The target, Arabidopsis thaliana putative cysteine-rich repeat secretory protein 14 (CRRSP14): LNMNNPYLYHKCSANQGEYKLGSLYKKSLDSGIQQLSKDNEVFRGGFVYMDHTDPNGTLRVYITFQCRGDIYGSHCRSCFATARAELFKRCPRDKAAIIWYDQCFLEFSSISTGGKINYDDNICIDTARARPNAKTHTGDDSVLEFLRLFENLTNIAVTKRNNFVKDVEKPALYAAGEKRFGNKKIYVMVQCTHDLTPRACVECVNHNVRQFQDCYEDKPVGLKKGARVLGRSCNFRFERYPFVNAKTSPNYLKF

The starting nanobody: QVQLQESGGGLVQAGGSLRLSCTTSGFTFSGYAFSWFRQAPGEEREFVGAISFSGENTDYADSVKGRFTISRDNAKNTFYLQMNSLKTEDTAVYYCAADRSWYFWFESSRYDYWGQGTQVTVSS

Predicted structure:
């Protein structure tokens, strides 16, 4: 397995404005991030959404952090440390920003987004070469089989508890697995931010898979290429190689 | 060219049953997810239930769970809402909706195609 944690993308959100160095906003943001960094429950569970306010209660900063569903403990903490350092380096004065790494994402904002799907800034990333004018022979059945795979994965994500964490009734909002298509294997994952309801997670993933179809509608689905859609509220990925740790993935499926 | 047409609405006494049908044309039925919504006078359109493109996943509003069943018949390009143990609060105009997706939406704004609606009236 690839234990590296490559940078994927970031966005500095100009529409919420900038803060000045030394400002109360920056101090509140730094304080919230520092509080997060010391909270062992965040890294044990792999998710937090928090609001943080200055001592006078005049400014609020909202912070979201989530590790990939197979990443916990020290690996999750290591991804946070990397994401924290790079996010401020890349977005030094924006009131809102997000950074994605292979194993986690970190976001902050001046407005509350907890529990709601954010459809902004979805990013299609593919690992296959573009093939202009390439005609595929993957008929409707192949596309439907691929979509059924994500249907099954999504159902597991929104109905099954995390089988590694006791006393949590909420579904994991994460599922990963593998499926053989003829001579080849496909490895797949879906994940929603854990503040969503199961129904919101379904809607988010449904939206992201639809965007994937729009990004790559002229390309073979599944069997020759890997790809992912990164979103602020959910993401999915498939590859022709393992990319999650099956032993630490809740409810891992072999189809 | 996509068309959805509801049928099967009417007047029924509380405790009774009714079956709504949504007949579709103008698209490949098996590539679409379908949902039923309803709207009582003065209220917003409310999710009733949905079925995924494969038919393997369904979901229902809490208010109808256990009483209503959605199904689809790909050979007839039709999907159904079986309504049992009807209550006066089930009175509404029922709409079928379709979207080209592998799963379904709970928000009405996400569906591209809608039927004209059929009235269901449950009397006490």

The site is largely helical. One stretch of the target presents Leu144, Leu147 and Phe150 alongside Arg148, Glu151 and Thr154; another runs from Arg199 to Arg210. The binder's CDR2 meets the first stretch and reaches Arg199, while its aromatic-rich CDR3 spans both. Numbering is sequential along each chain, with no antibody scheme applied.

All structures and binding effects here are model predictions, untested by experiment. Each candidate is made from and compared with the parent, the best design so far.

## Candidate 1: position 100

With p.Arg100Asp in CDR3, predicted binding is about the same, and the parent stays. Arginine only grazes the target's Arg210, whereas aspartate forms a salt bridge with it. The binder's Asp99 already pairs with that charge, so another acid may add little, and its Phe53 meanwhile loses touch with target Leu144.

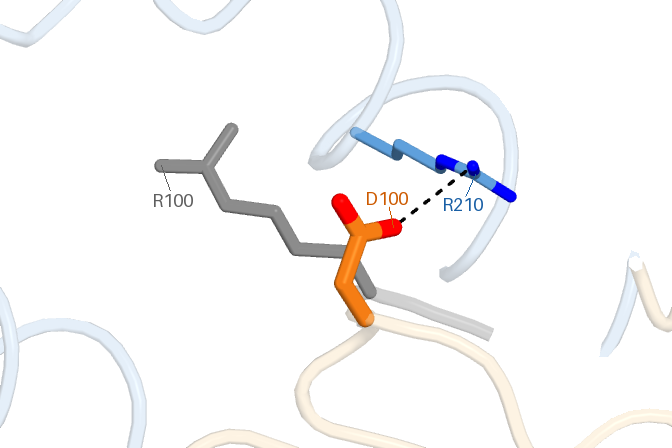
Close-up of p.Arg100Asp and target Arg210, with the old side chain gray, the new one orange and the target blue. Each close-up shows one of several predicted models, with close polar atoms joined by dashes; the description keeps to bonds found in a majority of the models.

## Candidate 2: position 53

The CDR2 substitution p.Phe53Met is predicted to bind worse and is dropped. Phenylalanine rests against the target's Leu144, Leu147, Arg148 and Glu151; with methionine, the binder cannot be placed reliably. A flexible chain is probably a poor replacement for a flat ring on this patch, even though both are hydrophobic.

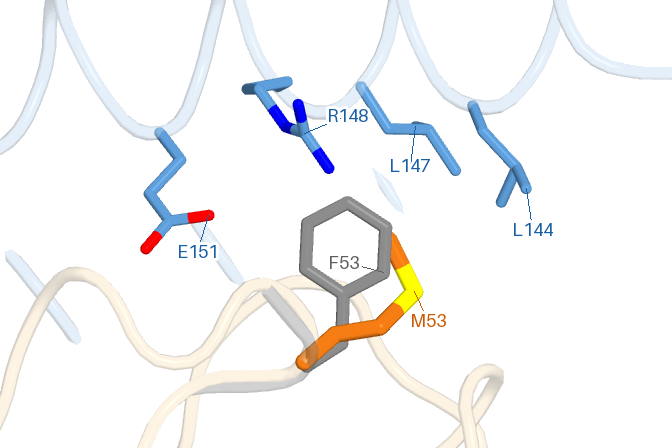
The p.Phe53Met substitution beside target Leu144, Leu147, Arg148 and Glu151.

## Candidate 3: position 53

At the same position, p.Phe53Trp is predicted to bind better and becomes the parent. Tryptophan still covers the target's Leu144, Leu147 and Arg148, and now hydrogen-bonds to Glu151. The indole seems well matched to a greasy patch with an acidic edge, since it offers both a broad face and an NH donor. Over in CDR3, Tyr103 trades its contact with target Asn206 for one with Thr154.

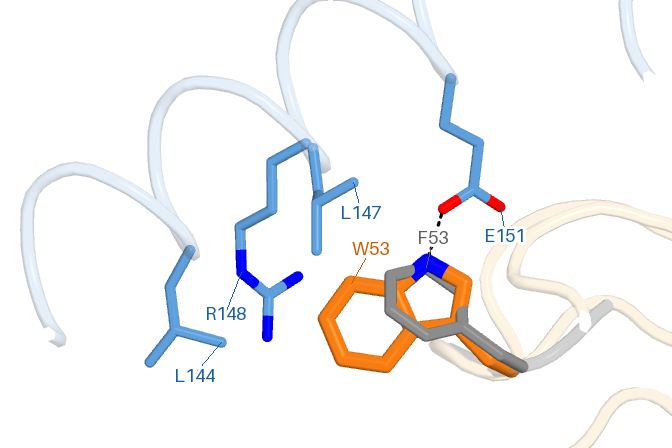
The p.Phe53Trp substitution beside target Leu144, Leu147, Arg148 and Glu151.

## Candidate 4: position 107

Predicted binding hardly moves with p.Glu107Asn in CDR3, so glutamate stays. Either residue hydrogen-bonds to the target's Glu203 through the backbone, which may be why the side chain matters little. Contacts shift elsewhere, including a new salt bridge from binder Arg100 to target Glu217, without a net gain.

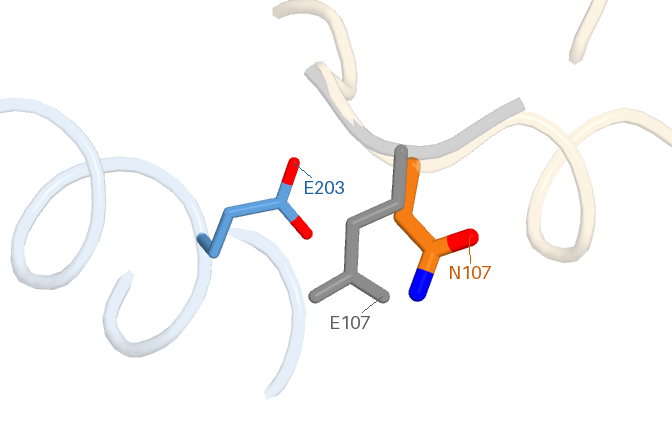
A view of p.Glu107Asn with target Glu203.

## Candidate 5: position 52

Carrying p.Ser52Phe in CDR2, the nanobody is predicted to bind far worse. The parent's serine hydrogen-bonds to the target's Glu151, while the variant yields no trustworthy complex. Phenylalanine removes the hydroxyl and may also be too bulky for the space. Serine is retained.

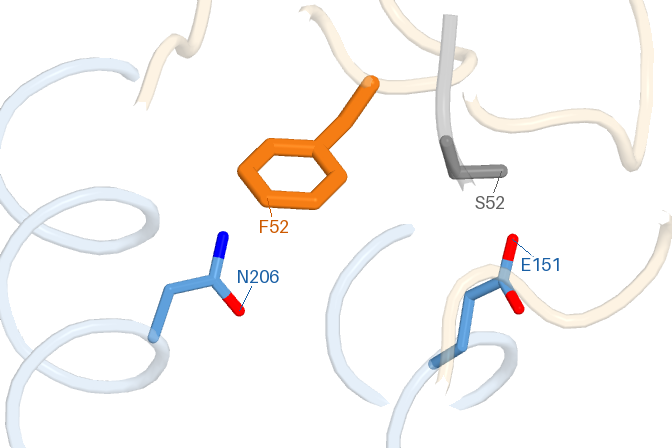
Target Glu151 and Asn206 drawn with p.Ser52Phe.

## Candidate 6: position 59

Also in CDR2, p.Asp59Glu is predicted to bind far worse and is set aside. Aspartate forms a salt bridge with the target's Arg199; with glutamate, the binder's placement becomes uncertain. The charge is unchanged, so geometry is the likely problem. Arg199 also has a backbone hydrogen bond with the neighbouring framework Tyr60, an arrangement that may leave no room for an extra methylene.

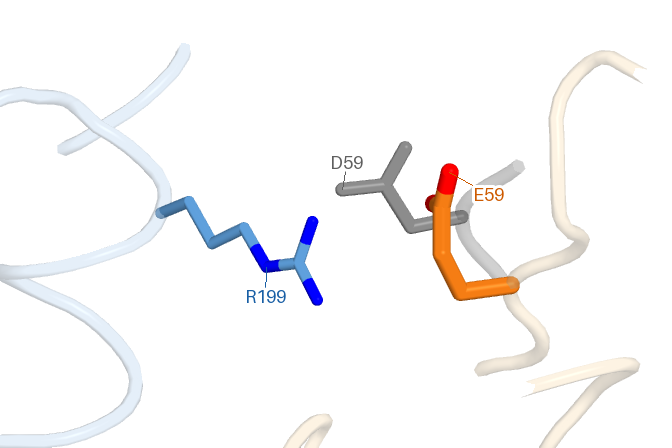
Close-up of p.Asp59Glu and target Arg199.

## Candidate 7: position 52

With p.Ser52Pro, predicted binding is far worse, and the parent stands. Again the hydroxyl that engages target Glu151 is gone, and no dependable binding mode emerges. Proline is much smaller than phenylalanine, so the missing hydrogen bond is a plausible common cause, although proline could also distort the loop.

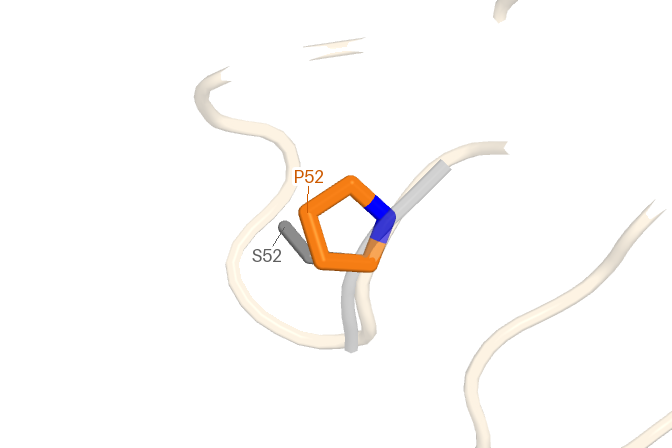
The p.Ser52Pro substitution, with the old binder superposed on the new pose and no target residue drawn.

## Candidate 8: position 102

The CDR3 substitution p.Trp102Tyr is predicted to bind better and is carried forward. In the parent, tryptophan lies against the target's Leu147, Phe150, Glu151 and Val209. Tyrosine keeps all but Leu147, touches Asn206 and hydrogen-bonds to Thr154. The smaller ring apparently still bridges both helical stretches while giving its hydroxyl a polar partner.

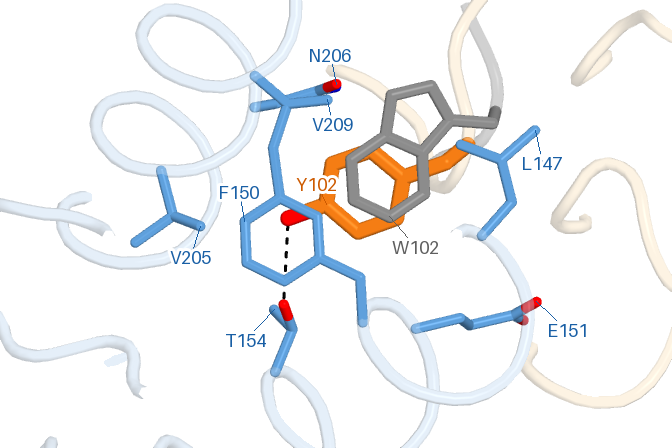
The p.Trp102Tyr substitution among target Leu147, Phe150, Glu151, Thr154, Val205, Asn206 and Val209.

## Candidate 9: positions 103 and 106

Together, p.Tyr103Thr + p.Phe106Val in CDR3 are predicted to bind far worse, and neither is kept. The parent's Tyr103 contacts target Glu151, Thr154 and Val202, while its Phe106 lies along Arg199, Val202 and Glu203, with a backbone hydrogen bond to the last. The variant has no well-defined docking position. Short, branched side chains probably cannot cover the same surface, though the loss cannot be assigned to either alone.

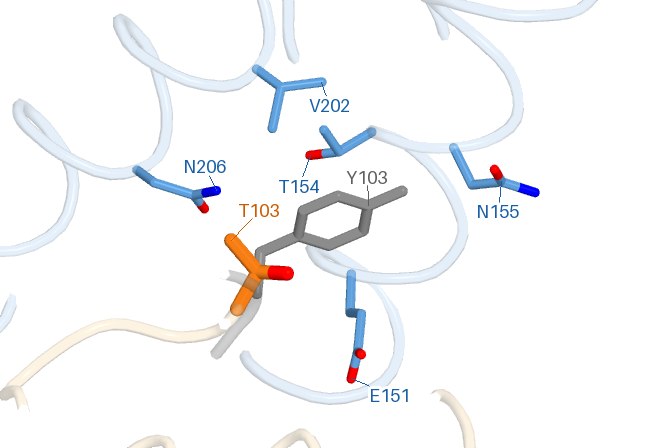
Close-up of p.Tyr103Thr with target Glu151, Thr154, Asn155, Val202 and Asn206.

## Candidate 10: positions 102 and 106

The pair p.Tyr102His + p.Phe106Asp is predicted to bind far worse and is discarded. The complex is too uncertain to read new contacts from. Histidine may fall short of target Thr154, which tyrosine reaches, and aspartate puts a negative charge where a ring lay against Val202 and the acidic Glu203. Either or both could be responsible.

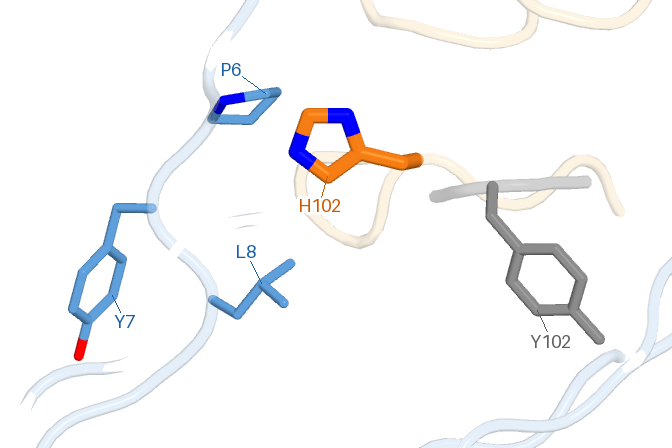
The p.Tyr102His substitution with target Pro6, Tyr7 and Leu8, the old binder superposed on the new pose.

## Candidate 11: positions 31 and 106

Combining p.Gly31Tyr + p.Phe106Tyr gives a design predicted to bind better, which becomes the parent. In CDR1, glycine has no consistent contact, whereas tyrosine reaches the target's Leu144. In CDR3, Tyr106 preserves phenylalanine's contacts with Arg199, Val202 and Glu203, including the backbone hydrogen bond. The binder's Tyr103 also gains a hydrogen bond to target Asn155, and its Glu107 settles against Glu203. The benefit could come from either substitution or from both.

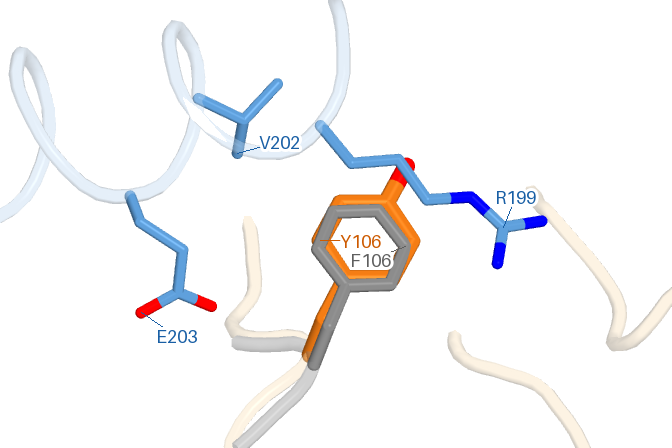
A view of p.Phe106Tyr with target Arg199, Val202 and Glu203.

## Candidate 12: position 103

On its own, p.Tyr103His is predicted to bind far worse, so tyrosine remains. Histidine keeps the target's Thr154 and Val202 and makes a backbone hydrogen bond to Asn206, but gives up Glu151 and Asn155, including the hydrogen bond to the latter. The binder's Ser101, Tyr102 and Glu107 lose contacts too. An aromatic ring alone seems insufficient here; tyrosine's length and hydroxyl may help seat the whole loop.

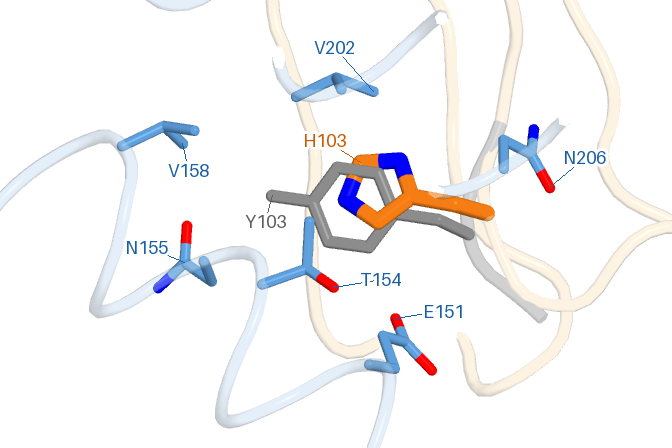
The p.Tyr103His substitution among target Glu151, Thr154, Asn155, Val158, Val202 and Asn206.

## Candidate 13: position 31

In CDR1, p.Tyr31Val leaves predicted binding essentially unchanged, and the parent is kept. Valine does not maintain tyrosine's contact with target Leu144, and CDR3 hydrogen bonds to Asn155 and Asn206 also slip. The ring at 31 therefore looks dispensable. That points toward Tyr106 as the source of candidate 11's gain, without isolating it, since valine is not the original glycine.

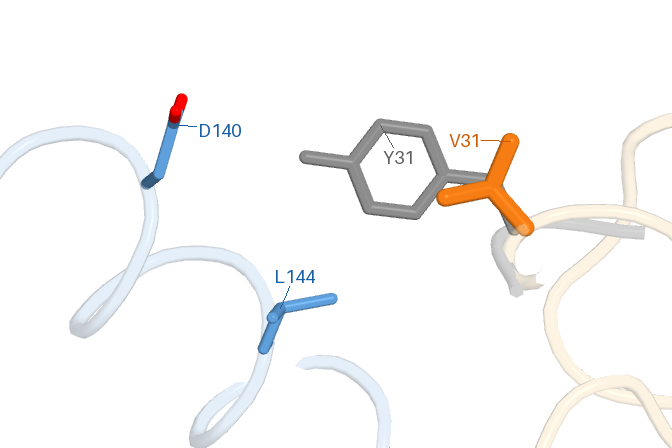
Target Asp140 and Leu144 drawn with p.Tyr31Val.

## Candidate 14: positions 31 and 104

With p.Tyr31Gly + p.Phe104Met, the nanobody is predicted to bind far worse, and both are rejected. In the parent, Tyr31 touches target Leu144 and CDR3's Phe104 makes a backbone hydrogen bond to Asn206; the variant cannot be positioned with any certainty. Earlier parents tolerate Gly31, so suspicion falls on Met104. A backbone contact does not explain why the side chain should matter, though the ring might support the loop's shape.

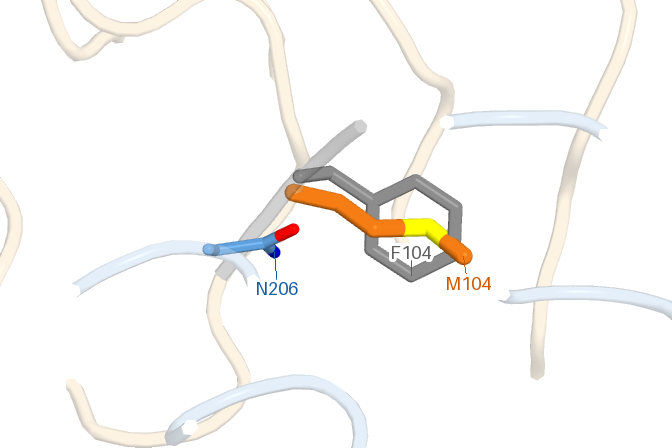
Close-up of p.Phe104Met with target Asn206.

## The resulting design

The best design is candidate 11, which carries p.Gly31Tyr + p.Phe53Trp + p.Trp102Tyr + p.Phe106Tyr. It is predicted to bind far better than the start, with a confidently modelled interface.

Its sequence: QVQLQESGGGLVQAGGSLRLSCTTSGFTFSYYAFSWFRQAPGEEREFVGAISWSGENTDYADSVKGRFTISRDNAKNTFYLQMNSLKTEDTAVYYCAADRSYYFWYESSRYDYWGQGTQVTVSS

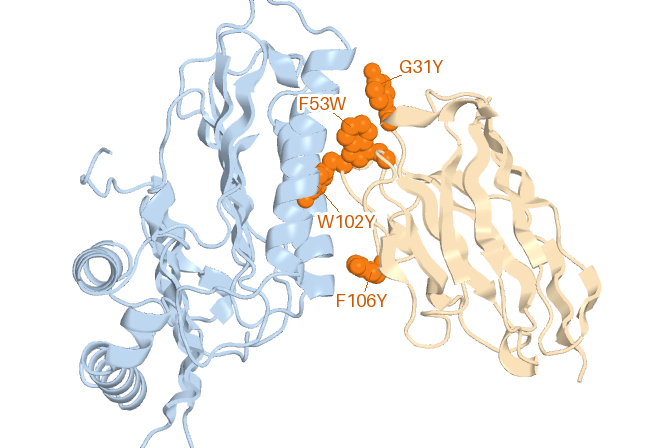
The whole final complex, with the target pale blue, the binder pale orange and side chains that differ from the start as orange spheres.

Against CRRSP14, the predictions favor aromatic side chains that cover the helices and bring a polar group to a nearby partner. That means binder Trp53 over target Leu144 and Leu147, bonding to Glu151; Tyr102 across Phe150 and Val209, bonding to Thr154; and Tyr103 reaching from Val202 to Asn155. They also favor keeping rings at binder positions 104 and 106, although that evidence comes from paired substitutions.

Around these rings, short polar side chains are preferred: binder Ser52 for target Glu151, and Asp59 for Arg199. Binder positions 31, 100 and 107 tolerate the alternatives tried, and an added salt bridge need not improve predicted binding. The changes to avoid are removing the hydroxyl at 52, lengthening the acid at 59, and replacing the rings at 53 and 103 with methionine and histidine, respectively.